The target is the ribonuclease VapC from Cyanophyceae.

Target sequence: MKILYDTSVLIAALLVEHTSHNLAFPKLELARRGEVKGYISTHSLAEIYAVITRLPQPLRVLPAEAEVAIADLLEYLEPVPLLTQEYQKAIALMTTQKLGGGGIFDAVIAQAALKVEADCILTLNPKDFTRLGDEIAVRVQMPE

Starting minibinder sequence: ESLKLRFLKLTLRQHQRRDRALQEKYNKSTDEKERAKLAKQLAETAEYIKNIKKKIAAQEAAEQ

Modelled complex:
Amino acid sequence: MKILYDTSVLIAALLVEHTSHNLAFPKLELARRGEVKGYISTHSLAEIYAVITRLPQPLRVLPAEAEVAIADLLEYLEPVPLLTQEYQKAIALMTTQKLGGGGIFDAVIAQAALKVEADCILTLNPKDFTRLGDEIAVRVQMPE
Amino acid sequence: ESLKLRFLKLTLRQHQRRDRALQEKYNKSTDEKERAKLAKQLAETAEYIKNIKKKIAAQEAAEQ
Repeated sequence: MKILYDTSVLIAALLVEHTSHNLAFPKLELARRGEVKGYISTHSLAEIYAVITRLPQPLRVLPAEAEVAIADLLEYLEPVPLLTQEYQKAIALMTTQKLGGGGIFDAVIAQAALKVEADCILTLNPKDFTRLGDEIAVRVQMPE
Repeated sequence: ESLKLRFLKLTLRQHQRRDRALQEKYNKSTDEKERAKLAKQLAETAEYIKNIKKKIAAQEAAEQ
């Protein structure tokens, strides 16, 4: 089973005090134990850093701590980069659905899932992915 | 070291930084209402740190 972990699930798993930690953390452990093949978009690497280093206190993580946390994820999650043509495919997901704005980054993540033929896109924000079309929507799951 | 232990230790460092920042503000403050608010926040932060340390100790024992 191939799972692409969206940024929202990864942040929730990393932060013990996140309201969704207890749902997200066991799903991340499946990838750490090798029970599933776990993937992460290379966009999510930057997004995790940006979010956790700017959280309000006390949740804020130091830059060096964020670097270590991201490096740790890469020990068991396979990073999925996108080439120019794959970004163009992500843009096409948005234009086909007549969507604009920051949702483009969710489309980039969704395209990474298609690139590796992930069975599941695991996210805390399923509507941000299901609105990208049926090919994406059939793969979207929340941690339960 | 397990993911659980790594993430608990990160949480501990987050709250220890909060505690030091609150102590510094408290030491600089001369307003009685502000000092009372900071003292309450310090007590709450101290309780969080105590509970996180307890969870770390329990997790370390479980991993023996």

All structures and effects on binding described here were computed by a prediction model, and none was measured in a laboratory.

Round 1 made the mutation Q14→E in the starting binder, whose glutamine lay against target L59 and hydrogen-bonded to its backbone. The change was predicted to be severely damaging, and no reliable binding pose emerged. Glutamate lacks the amide's hydrogen-bond donor and adds a charge, either of which could have disrupted contact with this loop.

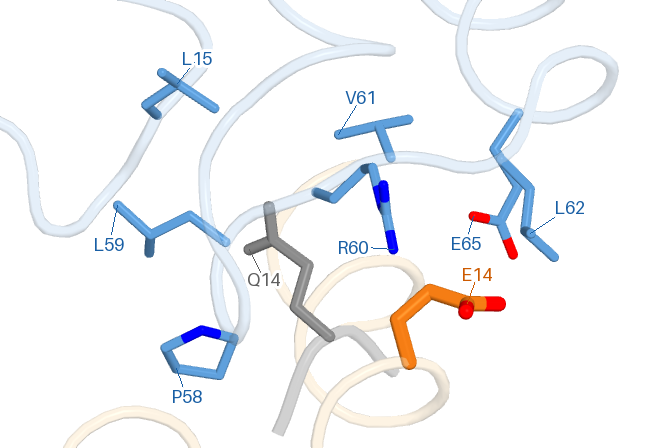
Q14→E beside target L59 and V61, with the old side chain gray, the new one orange and target residues blue. Only one of the repeated predictions is pictured each time, with dashes for its possible hydrogen bonds; the text goes by what most predictions agree on, which may be fewer bonds.

Round 2 tried T11→F, replacing a threonine that rested on target E17. The calculation strongly disfavored it and could not place the binder with confidence. An aromatic ring was probably too large for the space beside this target loop.

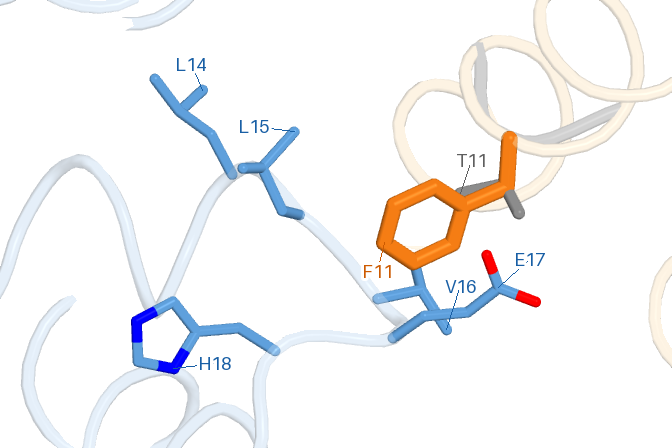
T11→F, overlaid on the earlier pose, near target V16 and E17.

In round 3, R18→W replaced an arginine that leaned on target P58. The modelled interface improved greatly, and this variant became the current lead. Tryptophan covered both Q57 and P58 of the target, and its flat ring likely suited the proline better than a flexible, charged chain. Elsewhere, binder L3 gained target E29, while binder L8 and T11 eased away from target V16 and E17.

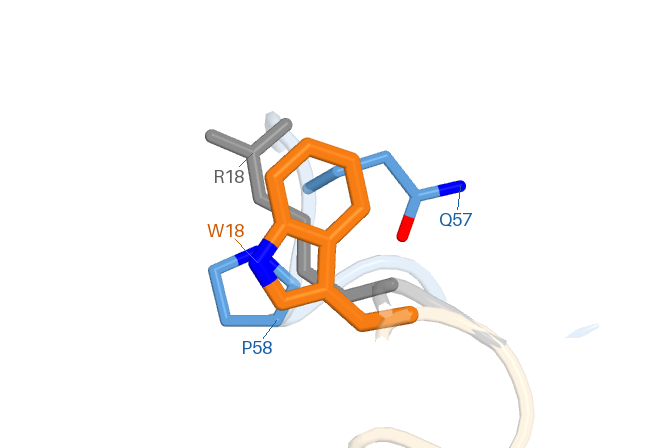
R18→W with target Q57 and P58.

Round 4 introduced T11→V, at a threonine that now only grazed target V16 and E17. This was predicted to be damaging. Valine sat more closely against both residues, so added contact was no guarantee of benefit. A methyl in place of the hydroxyl may have been awkward beside the charged glutamate.

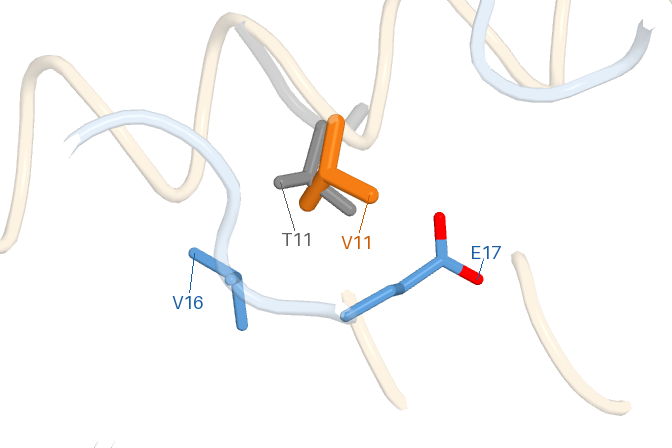
T11→V next to target V16 and E17.

Round 5 tested R17→I. The arginine had hydrogen-bonded to the backbone of target R60, lain against L62 and formed a salt bridge with E65. The modelled interface deteriorated sharply. Isoleucine kept only the L62 contact, and new contacts elsewhere apparently could not replace the two polar interactions.

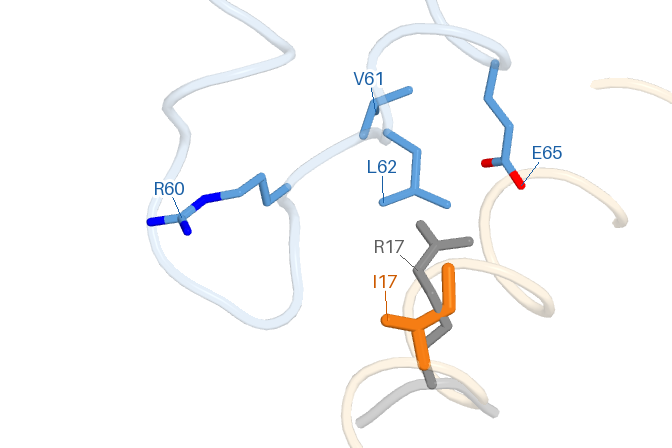
R17→I among target R60, L62 and E65.

In round 6, F7→G removed a ring that touched target A13, L14, F25 and L28. The mutation was predicted to be tolerated, with little change, and the current lead stayed. Glycine scarcely reached target L14 and V16. The contacts did not explain why losing so many cost so little.

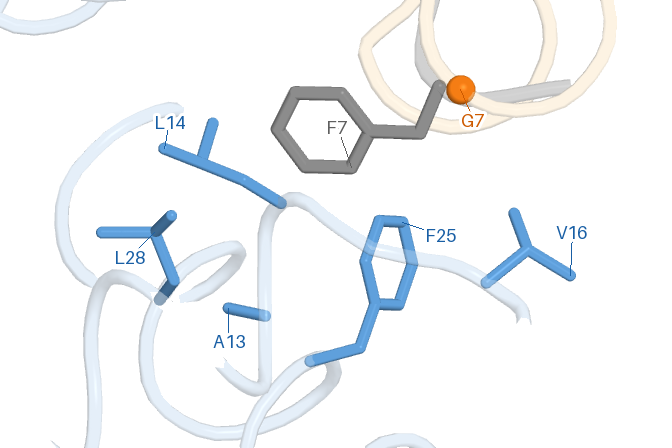
F7→G facing target A13, L14, F25 and L28.

Round 7 combined T11→F + W18→M, at a threonine skimming target V16 and E17 and a tryptophan covering Q57 and P58. The pair was heavily disfavored by the calculation, which found no dependable pose. T11→F alone had done the same in round 2, so it may have been sufficient here.

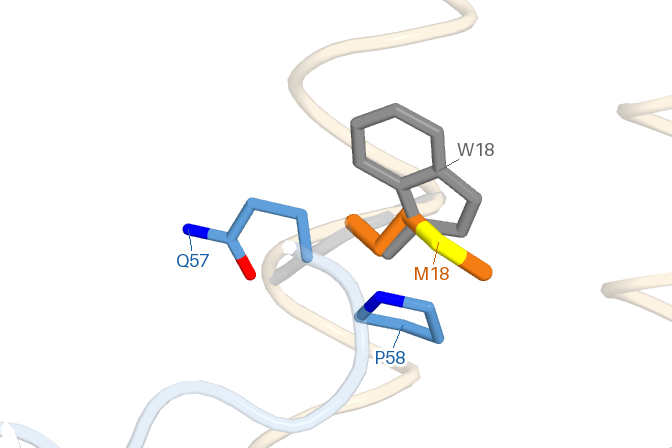
W18→M, overlaid on the earlier pose, beside target Q57 and P58.

Round 8 made L10→K, where leucine nestled against target V61 and E65. It was predicted to be highly damaging, leaving the binder's placement uncertain. Although lysine might have paired with the glutamate, the cost of burying its charge against the valine probably dominated.

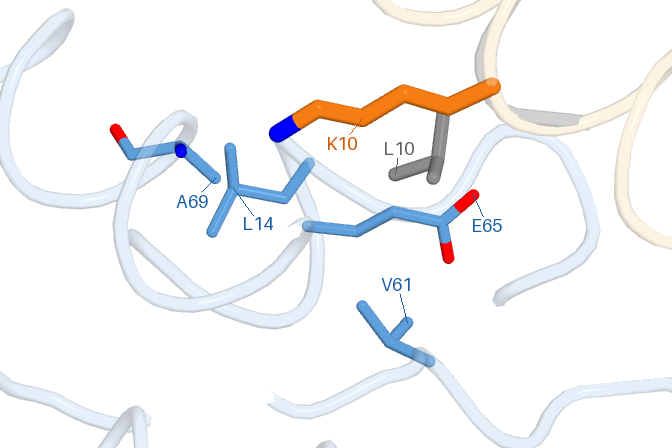
L10→K, superimposed on the earlier pose, with target V61 and E65.

In round 9, L3→V shortened a side chain that reached target F25, L28, E29, R32 and Y76. The modelled interface deteriorated. Of those partners, valine retained only F25 and R32. Its shorter reach may have mattered in this background, where the leucine spanned a broad patch.

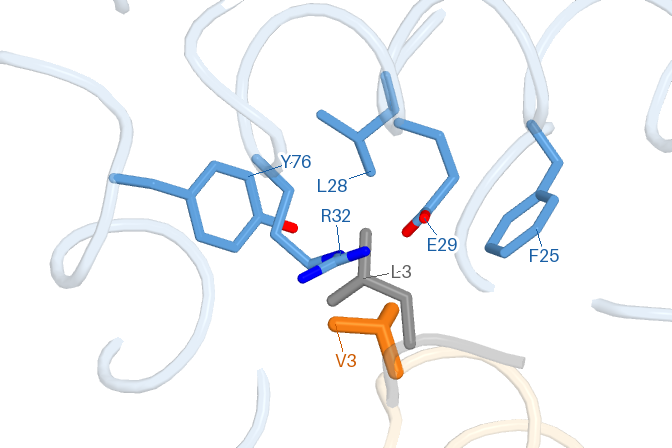
L3→V with target F25, L28, E29, R32 and Y76.

Round 10 tried F7→W, enlarging the ring that met target A13, L14, F25 and L28. The calculation disfavored it by a wide margin. Tryptophan kept those partners and added target L73, but binder L3 lost target E29. The extra bulk may have shifted the helix out of its preferred seat.

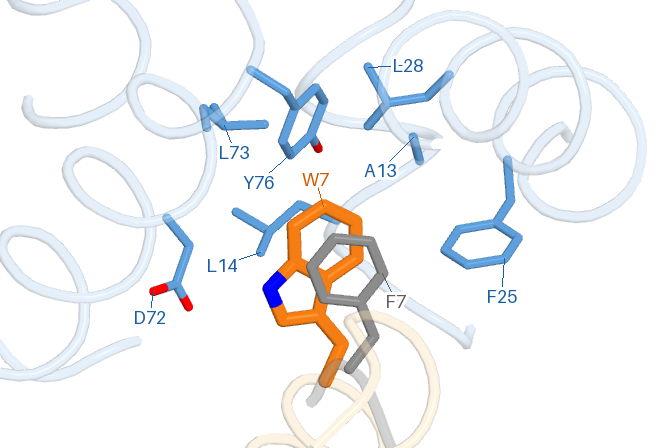
F7→W among target L14, F25, L28 and L73.

Round 11 paired Q14→M + W18→V, changing the binder's contacts with target L59 and with Q57 and P58, respectively. Together they were predicted to be damaging. Methionine touched target L59 and V61 without the backbone hydrogen bond, and valine still met Q57 and P58. The missing bond, the smaller surface of valine, or both could have been responsible.

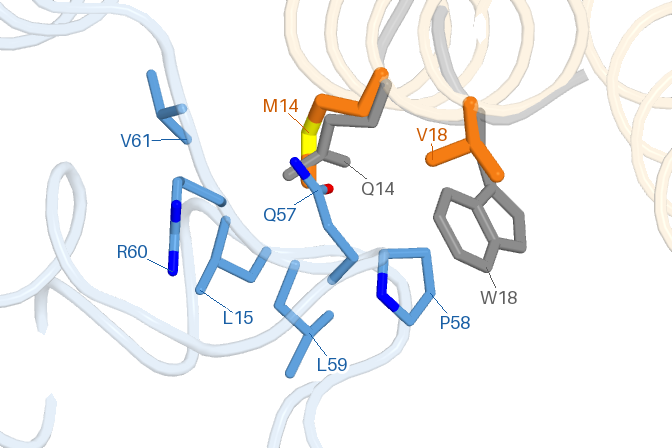
Q14→M + W18→V along target Q57, P58, L59 and V61.

Round 12 tested L3→F + L8→W. The first leucine spanned the target patch around F25 and R32, and the second just brushed V16. This combination was disfavored. Phenylalanine kept the same partners and tryptophan settled on target V16, but binder F7 lost target A13 and L28. Crowding was a plausible cause, though neither mutation was tested alone.

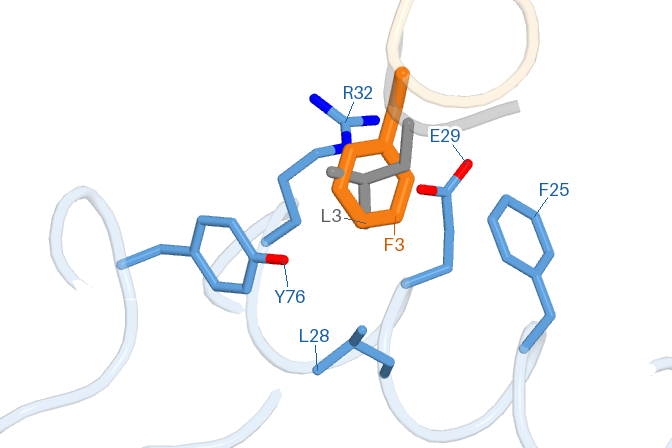
L3→F near target F25, R32 and Y76.

In round 13, R6→F replaced an arginine that formed salt bridges with target D72 and E75 while lying near the like-charged R32. The modelled interface worsened. Phenylalanine lay against target V68, A69 and D72, but this packing and the relief from repulsion were apparently worth less than the salt bridges.

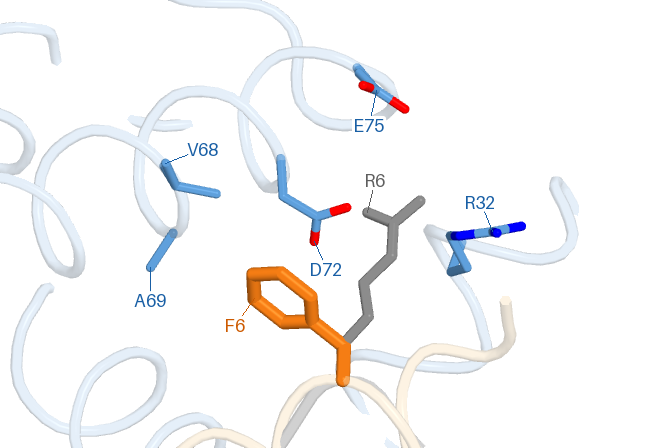
R6→F with target V68, A69, D72 and E75.

Round 14 made L10→D at the leucine contacting target V61 and E65. The calculation strongly disfavored it and yielded no trustworthy pose. With both charge signs faring so poorly, this position seemed to need a nonpolar side chain.

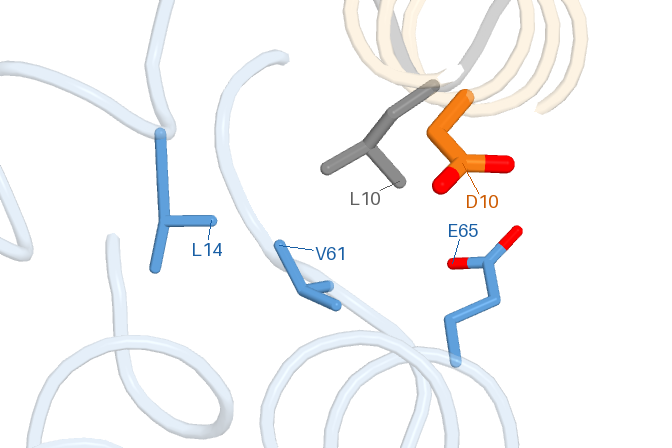
L10→D, overlaid on the earlier pose, near target L14, V61 and E65.

Round 15 introduced R13→E, at an arginine salt-bridged to target E65. The reversal was predicted to be damaging. It put two negative charges close together, probably turning attraction into repulsion.

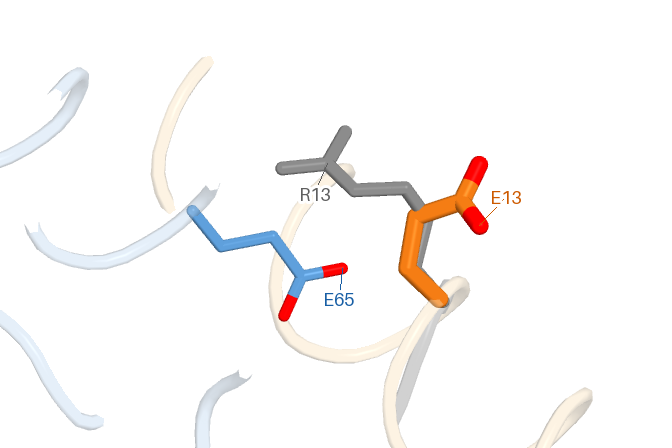
R13→E opposite target E65.

Round 16 combined F7→L + A21→I. The phenylalanine touched target A13, L14, F25 and L28, whereas the alanine had no consistent partner. The calculation favored the pair, and both joined W18 in the current lead. Leucine kept target L14 and F25, and isoleucine reached Q57. Binder T11 also regained target E17, while binder L3 lost Y76 of the target. The gain could have come from an easier fit at position 7, a longer interface, or both.

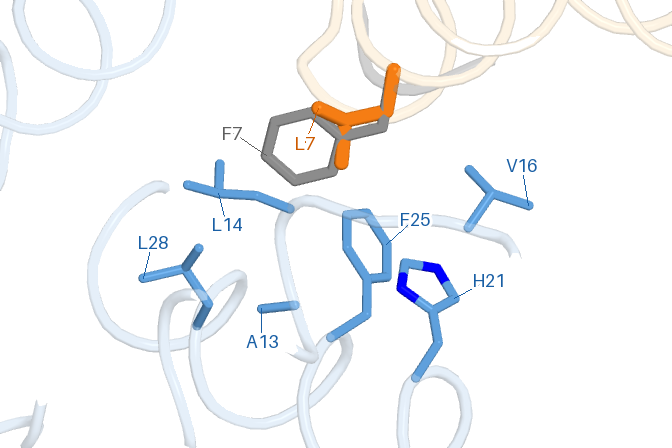
F7→L beside target L14 and F25.

Round 17 tried L3→T + K4→Y. By then the leucine rested on target F25 and R32, and the lysine only skimmed F25 and E29. The modelled interface was about as good as before, and the pair was not kept. Both new side chains met target F25, so tyrosine may have offset the smaller threonine, or position 3 may have mattered less in this background.

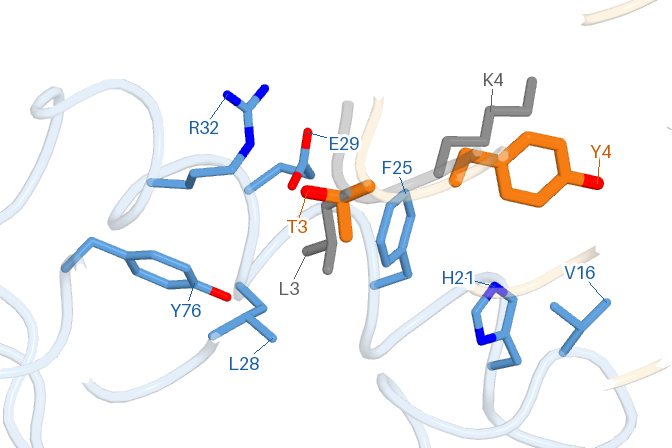
L3→T + K4→Y with target F25, E29 and R32.

Round 18 made K4→Y alone, at the same lysine bordering target F25 and E29. It was predicted to be tolerated without a gain and was not carried forward. Tyrosine again lay on target F25, suggesting that this extra contact was worth little and had probably not masked a large loss in round 17.

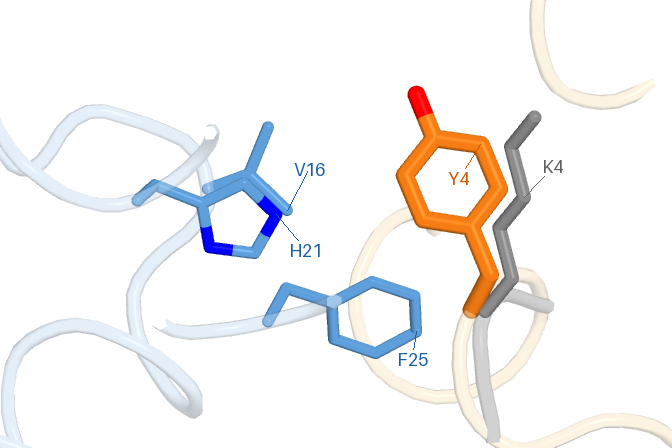
K4→Y near target V16, H21 and F25.

In round 19, T11→S trimmed a methyl from the threonine resting on target E17. This was predicted to be advantageous, and the variant became the current lead. Serine made only glancing contact with target V16 and E17, and binder Y48 lost its hydrogen bond to that glutamate. The contacts alone did not explain the gain, but the valine and phenylalanine results suggested a tight spot suited to a small, polar residue.

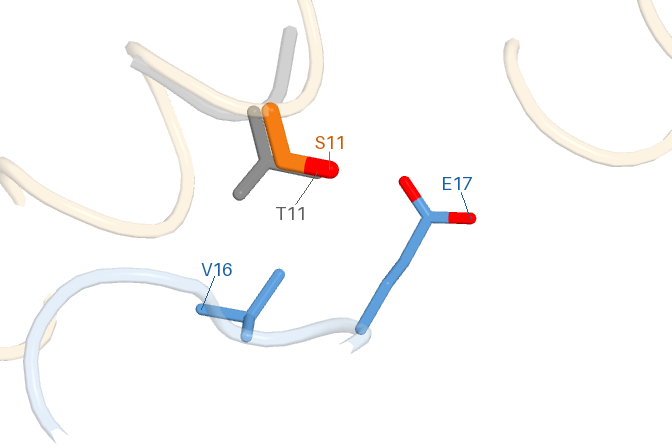
T11→S beside target V16 and E17.

The best design overall carried F7→L + T11→S + R18→W + A21→I. It was strongly favored over the start, and its interface was predicted with confidence.

Final sequence: ESLKLRLLKLSLRQHQRWDRILQEKYNKSTDEKERAKLAKQLAETAEYIKNIKKKIAAQEAAEQ

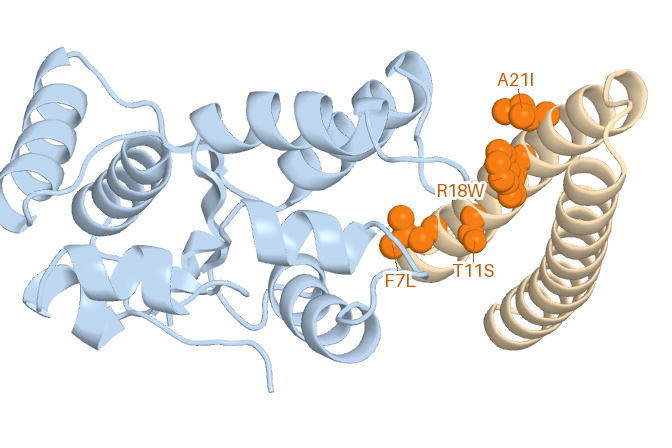
The final complex, with the target pale blue, the binder pale orange and the side chains that differ from the start as orange spheres.

Against this target, the predictions favored a binder whose first helix followed the target loop from Q57 to L62. They preferred tryptophan at binder position 18 over target P58, nonpolar leucine at 10 against target V61, and glutamine at 14 and arginine at 17 for hydrogen bonds to the loop's backbone. They also favored positive charge at binder positions 6, 13 and 17, facing target D72 and E65, and a small serine at 11. Leucine at 7 and isoleucine at 21 were favored as a pair. No replacement bettered leucine at 3, while position 4 accepted lysine or tyrosine.

The changes to avoid in the binder, according to the predictions, were charge at position 10, acidic residues at 13 or 14, hydrophobic replacements for the arginines at 6 and 17, tryptophan at 7, and bulky or nonpolar side chains at 11.